# Editing a nanobody against a Bacillus DUF2958 protein

The nanobody covers a mixed surface on its target, a DUF2958 domain-containing protein from Bacillus. A strand offers backbone groups for hydrogen bonding, glutamates supply negative charge, and nearby helices and strands present aromatic and aliphatic side chains.

Target sequence: MELITKSIIENTPGLYETEETPIGEKVVTAKYFAGAFTWYMTEYDPKTKIAYGYVDNLSDPMLSEWGTFSIQEFEDYNKTNSFPMIERDLYFDPVKFKELKIPGMW

Starting nanobody: QVQLVESGGGLVQAGGSLRLSCAASRRLSDFDSMAWFRQAPGKEREFVAKISIRPGLTTYGDSVKGRFTISRDKGKNTVYLQMDSLKPEDTAVYYCAARLAGSSSLGFLLKYYWGQGTQVTVSS

Predicted starting complex, target first:
């Protein structure tokens, strides 16, 4: 499974380019998941493969946070045949973060 | 390498206030987040408060919401916990924790750096 596509690169602002955009107005361009974790990408640097966005931890919601995550680390993890594998939501259309209506967020 | 040093703990009467400090050995912009946890004797460690360094969002545990405030001073590489309206139930060792930006991003493998803790005792 391809975790980064040309469309994601083209439609995703670079790392920290949305710093002046209110949280709810940031556009989520990709969604990743494994087990109880979901990663919502709002910024991406293709050179470093570092993304920024929101990490939703359903097992421990207090650990949910905005921060960086590494697409390279996801790819390396998947190559080890570890379970659950990290998957990109193939049916995810870009949407403003506020439209996700994450429980406890708002 | 990350070192976190907590200070500001002590003895205070119920209804009083304290401000805890957590000095980091690195710039705060090097972290995705910093947090406070606490542990009372015989209990599991409890989440207290967290600040996402960018964009400065704060999150609080239910038992402290409205009474505690987490903040940061990037110039001093320090995170604060202002504790108001203290109750005897707030008695615990308070730990500062931090997650470096660009470190392990797998949620079940999250790596936190921890301070040594500072004692807060709230008397009746």
């Amino acid at each position: 499974m391809e975790l980064i596509t040309k469309s994601i690169i083209e439609n995703t602002p670079g790392l920290y380019e949305t710093e002046e955009t209110p949280i709810g107005e940031k556009v989520v361009t990709a969604k990743y998941f494994a087990g109880a974790f979901t990663w919502y990408m709002t910024e991406y640097d293709p050179k470093t493969k570092i993304a920024y966005g929101y990490v939703d931890n359903l097992s421990d919601p207090m650990l949910s946070e905005w921060g960086t995550f590494s697409i390279q680390e996801f790819e390396d993890y998947n190559k080890t045949n570890s379970f659950p594998m990290i998957e990109r939501d193939l049916y995810f259309d870009p949407v403003k973060f506020k439209e996700l209506k994450i429980p406890g967020m708002w | 390498q990350v070192q976190l040093v907590e200070s500001g703990g002590g003895l205070v009467q119920a209804g009083g206030s304290l401000r805890l400090s957590c000095a980091a050995s690195r710039r705060l912009s090097d972290f995705d987040s910093m947090a406070w946890f606490r542990q009372a004797p015989g209990k599991e460690r409890e989440f207290v408060a967290k600040i996402s360094i960018r964009p400065g969002l704060t999150t609080y545990g239910d038992s402290v919401k409205g009474r505690f405030t987490i903040s940061r001073d990037k110039g001093k590489n320090t995170v604060y916990l202002q504790m108001d309206s203290l109750k005897p139930e707030d008695t615990a060792v308070y730990y500062c924790a931090a997650r470096l930006a660009g470190s392990s991003s797998l949620g079940f493998l999250l790596k936190y750096y921890w301070g040594q803790g500072t004692q807060v005792t709230v008397s009746s």

All structures and binding effects here are computed predictions, not measurements. Residues are numbered sequentially along each chain, without an antibody numbering scheme. Each candidate is made from the working design, the best so far, and compared with it.

## Candidate 1: p.Arg54Tyr

Arg54, in the binder's CDR2 loop, rests against target Tyr16 and Glu19, forms a salt bridge with Glu19, and hydrogen-bonds through its backbone to target Tyr52. Tyrosine is predicted to be harmful, so arginine stays. The new residue cannot be placed reliably, but losing a positive charge beside a glutamate is a plausible cost.

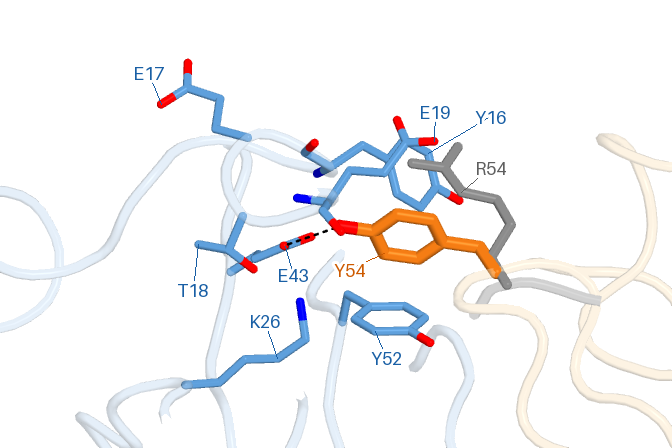
The p.Arg54Tyr edit near target Tyr16, Glu19 and Tyr52, with the old side chain gray, the new one orange and target residues blue. Throughout, dashed lines are the polar contacts of just the one model drawn; the text follows the consensus of the predictions, so the two can differ.

## Candidate 2: p.Ser104Thr

In CDR3, Ser104 only grazes target Glu73. The threonine candidate ranks better and becomes the working design.

Thr104 lies against target Glu73 and Phe74 and hydrogen-bonds to Glu73 and the Ser70 backbone, while binder Ser105 gives up some similar bonds. Binder Arg54 and Leu106 gain packing with target Tyr52 and Trp39, respectively. Threonine keeps the hydroxyl and adds a methyl group, which may seat the loop more snugly.

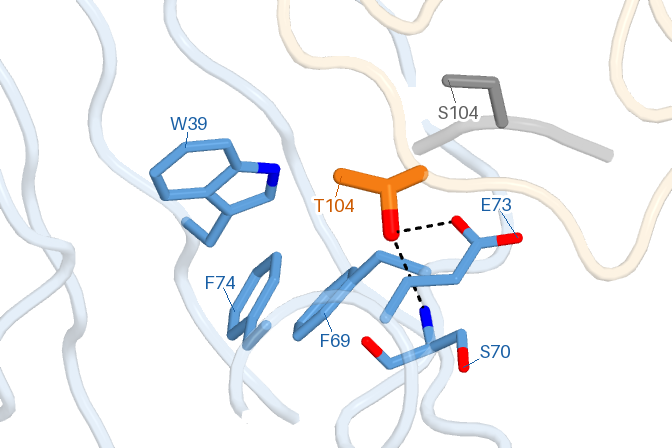
The p.Ser104Thr edit beside target Ser70, Glu73 and Phe74.

## Candidate 3: p.Gly102Ile

The backbone of CDR3 Gly102 hydrogen-bonds to target Thr68. Isoleucine is predicted to destabilize the complex and is dropped. That bond survives, but the side chain adds no contact, and binder Thr104 loses its bond to target Ser70. A branched residue may restrict a turn that glycine makes easily.

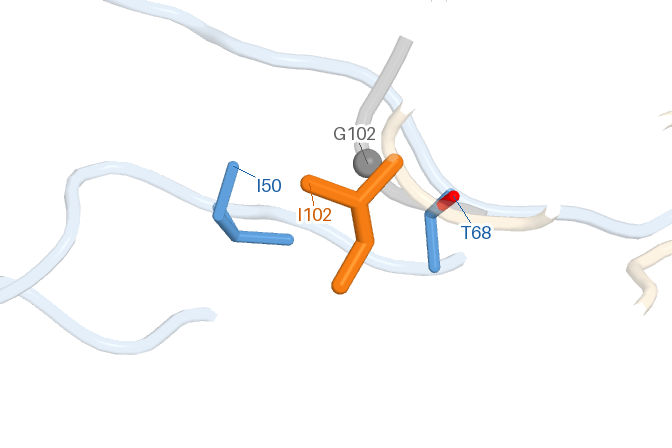
The p.Gly102Ile edit with target Ile50 and Thr68.

## Candidate 4: p.Asp32Leu

Asp32 in CDR1 sits against target Gly67 and Thr68, hydrogen-bonding to the threonine's backbone and side chain. The edit is predicted to be deleterious, and aspartate remains. Leucine touches target Glu65 instead, and binder Thr104 loses contacts with target Ser70 and Glu73. A hydrocarbon side chain cannot hydrogen-bond, which probably removes an anchor on the strand.

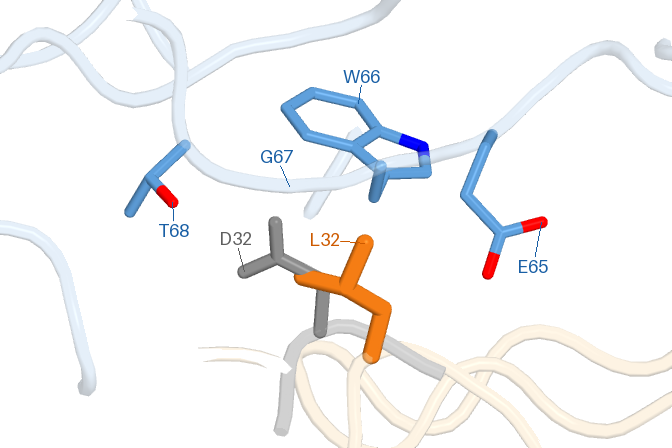
The p.Asp32Leu edit along target Glu65, Gly67 and Thr68.

## Candidate 5: p.Lys50Tyr

CDR2 Lys50 hydrogen-bonds to the backbone of target Met62, Leu63 and Ser64 and forms a salt bridge with Glu65. With tyrosine the candidate ranks worse and is set aside. Tyr50 touches and hydrogen-bonds to Glu65 but makes none of the backbone bonds. Lysine's flexible, charged tip likely suits those carbonyls better than a rigid ring does.

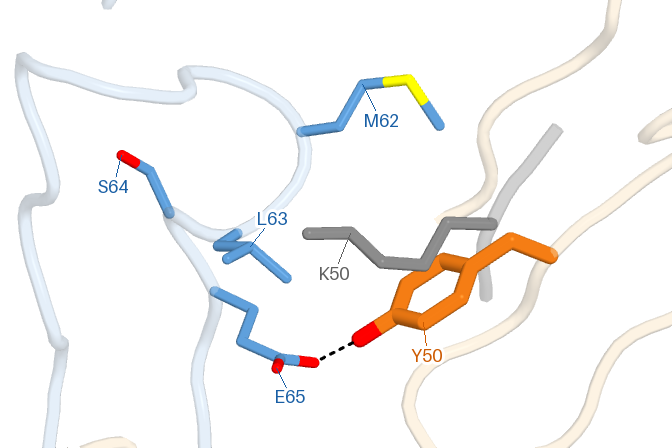
The p.Lys50Tyr edit beside target Met62 through Glu65.

## Candidate 6: p.Ser52Asp

Ser52, also in CDR2, has only faint contact with target Glu65 and Trp66. Aspartate is predicted to be strongly beneficial and joins Thr104 in the working design.

Asp52 presses against Glu65 and hydrogen-bonds to the Trp66 backbone. Binder Phe47 and Lys50 gain packing with target Leu63, although Lys50 loses its Glu65 salt bridge and its bond to target Met62. Binder Asp52 and Asp32 now both lie near the like charge of Glu65. The new backbone bond and closer fit may outweigh that repulsion, so charge alone would be a poor guide here.

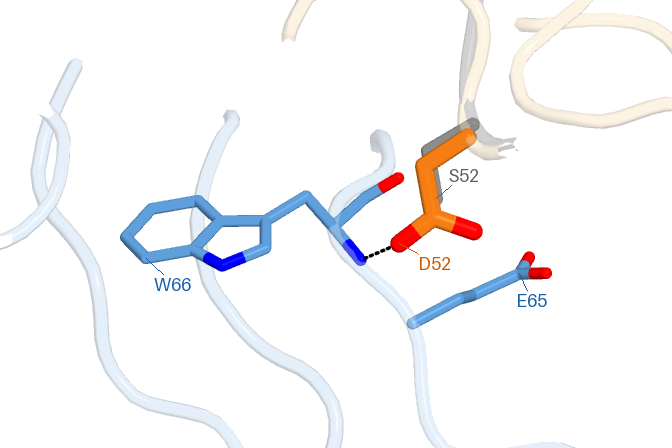
The p.Ser52Asp edit with target Glu65 and Trp66.

## Candidate 7: p.Leu106Thr

Leu106 in CDR3 leans on target Trp39 and Tyr77. The change is predicted to be neutral, and the working design keeps leucine. In the new pose, the smaller, more polar threonine merely brushes target Val55 and Glu65. The contacts do not explain why losing the aromatic packing costs so little.

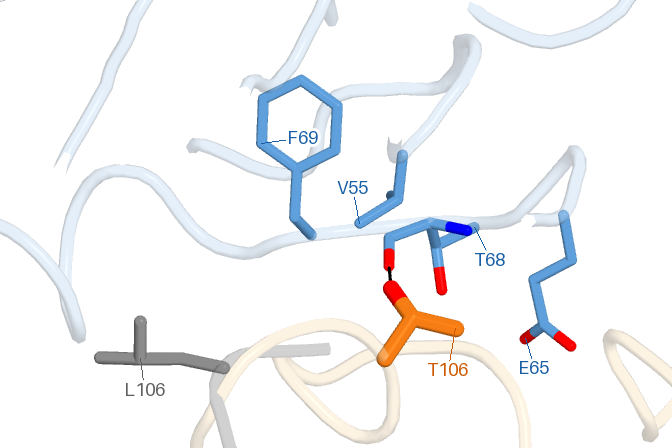
The p.Leu106Thr edit near target Val55 and Glu65, with the old binder laid onto the new pose.

## Candidate 8: p.Asp32Ser

Binder Asp32 still lies against target Gly67 and Thr68 and bonds to Thr68, close to the negative Glu65. Serine ranks worse and is not kept. It removes the like charge and preserves the hydrogen bonds, but the packing disappears. Taken with the leucine result, this suggests that the position needs both polar bonding and a close fit.

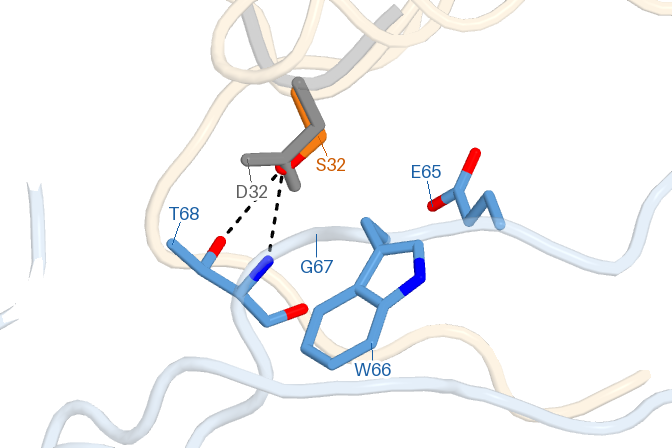
The p.Asp32Ser edit along target Glu65, Gly67 and Thr68.

## Candidate 9: p.Leu57Ile and p.Ser103Gly

CDR2 Leu57 contacts target Ile23, while CDR3 Ser103 skims target Thr68, Phe69 and Glu73. Together the edits are predicted to stabilize the complex, and both are carried forward.

Ile57 keeps the Ile23 contact, and Gly103 only grazes Glu73. Binder Ser105 regains packing with Phe69 and bonds to target Ser70 and Glu73, as binder Thr104 lets go of target Ser70 and Phe74. Glycine may let the loop settle differently, but neither edit can be credited alone.

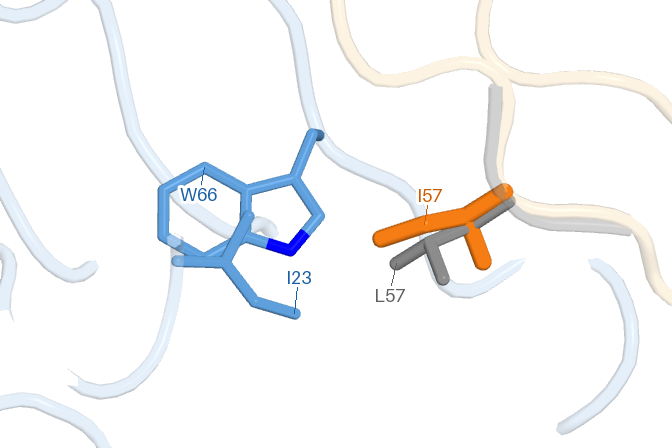
The p.Leu57Ile edit beside target Ile23 and Trp66.

## Candidate 10: p.Leu106Thr

In this working design, binder Leu106 rests on target Phe74 and Tyr77. Threonine is predicted to be harmless but offers no gain, so leucine stays. Thr106 retains only the Phe74 contact, and binder Ser105 loses its bonds to target Glu73. Leucine's full bulk appears dispensable in either background.

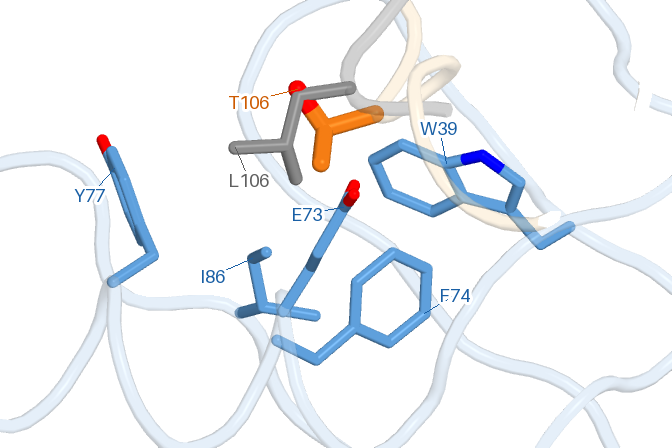
The p.Leu106Thr edit among target Trp39, Phe74 and Tyr77.

## Candidate 11: p.Leu110Gly and p.Lys111Gly

Neither Leu110 nor Lys111, both in CDR3, makes lasting contact with the target. The pair ranks about level with the working design and is not adopted. The glycines make no lasting contact either, and binder Leu106 slips off target Phe74. The original side chains probably contribute little to the interface.

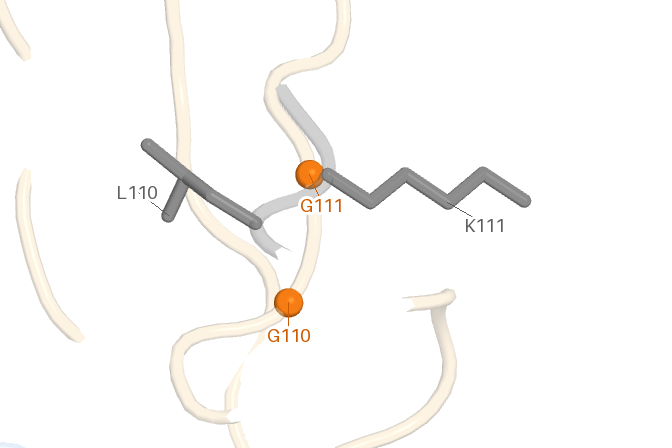
The p.Leu110Gly and p.Lys111Gly edits, with the old binder laid onto the new pose and no target residue near enough to draw.

## Candidate 12: p.Gly107Met

CDR3 Gly107 lies just within reach of target Phe37 and Trp39. The predicted effect of methionine is neutral, leaving the working design unchanged. Its contact with those rings remains slight, and binder Ser105 loses a bond to target Glu73. There seems to be room for a longer side chain, though this one finds no close fit.

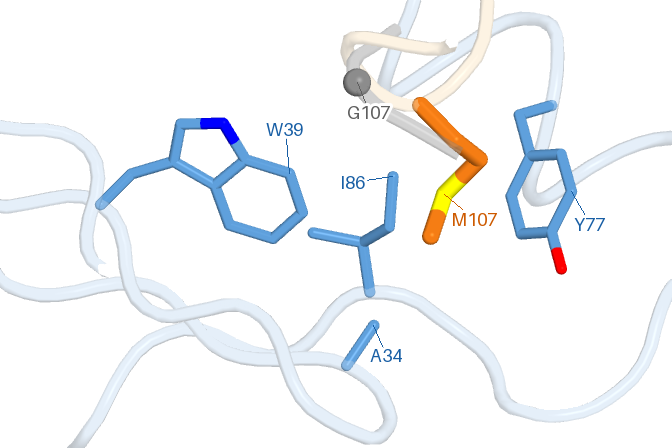
The p.Gly107Met edit near target Trp39, Tyr77 and Ile86, with the old binder laid onto the new pose.

## Candidate 13: p.Ser33His

Ser33 in CDR1 hydrogen-bonds to target Glu65. Histidine is predicted to be severely deleterious and is discarded.

His33 still bonds to Glu65, but its surroundings rearrange. Binder Phe47 and Lys50 lose their packing with target Leu63. Target Met62 parts from binder Thr59 and meets Lys50 and the binder's own Phe37 instead. The ring probably crowds a site suited to a small residue.

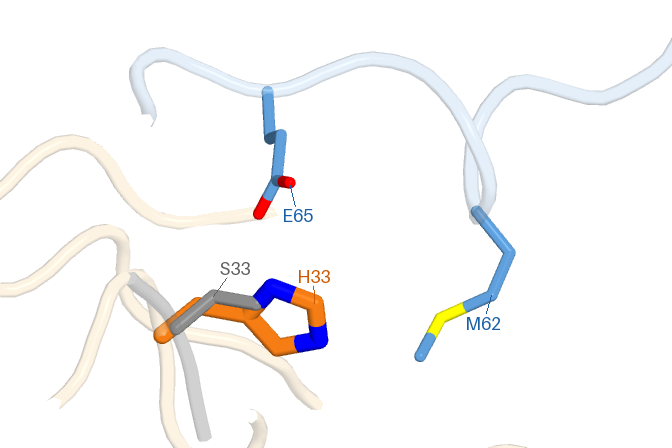
The p.Ser33His edit with target Met62 and Glu65.

## Candidate 14: p.Gly107Leu and p.Phe108Leu

In CDR3, Gly107 lightly touches target Phe37 and Trp39, and Phe108 sits against target Phe37 and Tyr77. This combination is predicted to be neutral and is not carried forward.

Leu107 nestles against target Phe74, Tyr77 and Ile86, Leu108 meets target Phe37 and Trp39, and binder Leu110 reaches target Leu63. Meanwhile, binder Ser105 loses contacts with target Phe69, Ser70 and Glu73. The added hydrophobic packing may simply offset those losses.

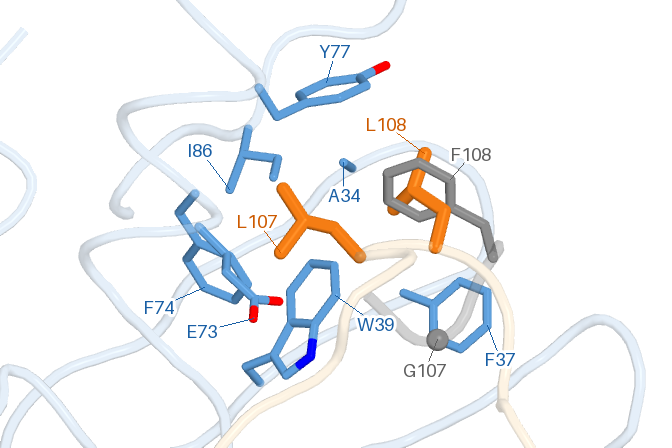
The p.Gly107Leu and p.Phe108Leu edits among target Phe37, Trp39, Phe74, Tyr77 and Ile86.

## Candidate 15: p.Lys50Thr

Binder Lys50 now lies along target Leu63 and hydrogen-bonds to the Ser64 backbone. Threonine ranks far worse, so lysine is retained. Thr50 scarcely reaches target Met62, and a new bond from binder Thr104 to target Glu73 does not compensate. The salt bridge is already absent from the working design, so the likely loss, as with tyrosine, is lysine's hold on the target backbone.

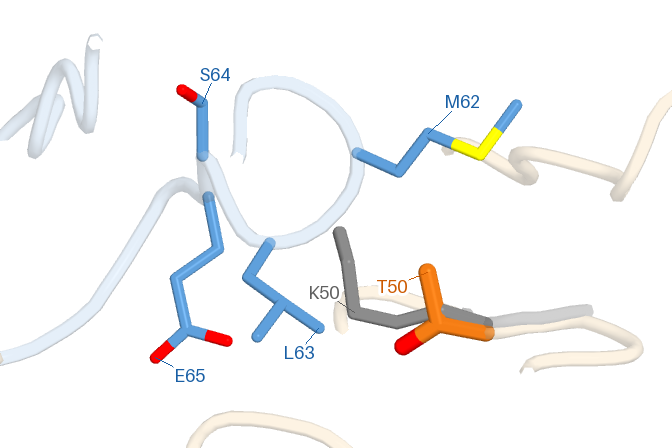
The p.Lys50Thr edit beside target Met62, Leu63 and Ser64.

## Candidate 16: p.Ser33Pro

Binder Ser33 supplies a hydrogen bond to target Glu65. Proline is predicted to destabilize the complex greatly and is rejected. It touches Glu65 but cannot donate a hydrogen bond, and binder Ser105 loses bonds to target Ser70 and Glu73. Proline may also distort CDR1. Alongside histidine, it points to a need for a residue that is both small and able to donate.

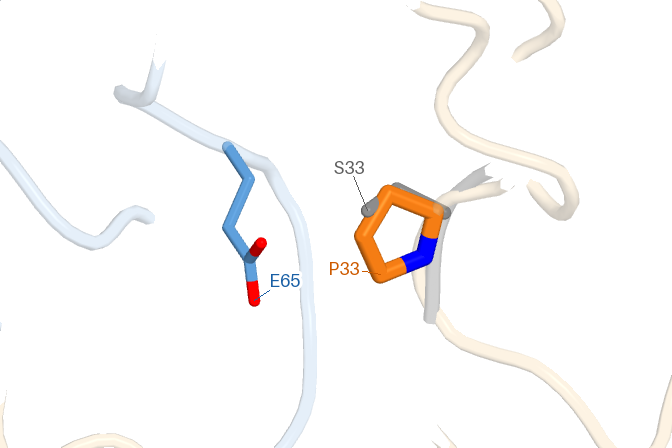
The p.Ser33Pro edit beside target Glu65.

## Candidate 17: p.Thr104Asn

By now, CDR3 Thr104 has only marginal contact with target Glu73. Asparagine is predicted to be harmless, with no advantage, and threonine stays. Asn104 bonds to Glu73 through its backbone, which suggests that the new side chain itself adds little.

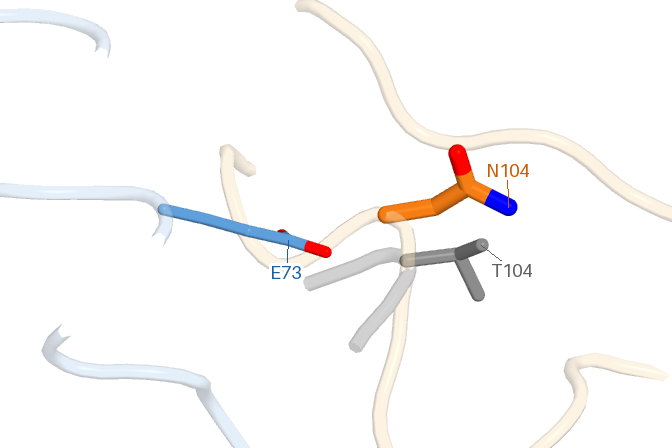
The p.Thr104Asn edit beside target Glu73.

## The resulting design and what the target favors

The best design is candidate 9, which carries p.Ser52Asp, p.Leu57Ile, p.Ser103Gly and p.Ser104Thr. It ranks far better than the starting nanobody, and its interface is modeled with confidence.

Final sequence: QVQLVESGGGLVQAGGSLRLSCAASRRLSDFDSMAWFRQAPGKEREFVAKIDIRPGITTYGDSVKGRFTISRDKGKNTVYLQMDSLKPEDTAVYYCAARLAGGTSLGFLLKYYWGQGTQVTVSS

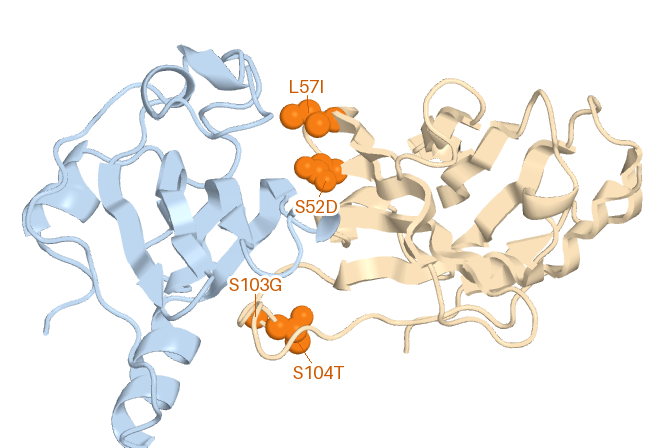
The whole final complex, with the target pale blue, the binder pale orange and side chains that differ from the start as orange spheres.

The predictions favor a close polar fit along target Ser64 to Thr68. On the binder, that means a long lysine at 50 reaching the Ser64 backbone, aspartate at 52 bonding to the Trp66 backbone, aspartate at 32 holding Thr68, and a small serine at 33 meeting Glu65. At binder position 54 they favor arginine, which ends up paired with target Glu19 and Glu43.

In CDR3, they favor glycine at 102 and a compact polar residue at 104, either threonine or asparagine. Binder Gly103 and Ile57 are supported only as a pair. Binder positions 106 to 108 face the target's aromatic patch and tolerate the edits tried, without a predicted gain from extra packing. The changes to avoid are bulk or rigidity at binder positions 33 and 102, loss of the positive charge at 54, and replacements at 32 or 50 that loosen their fit against the target backbone.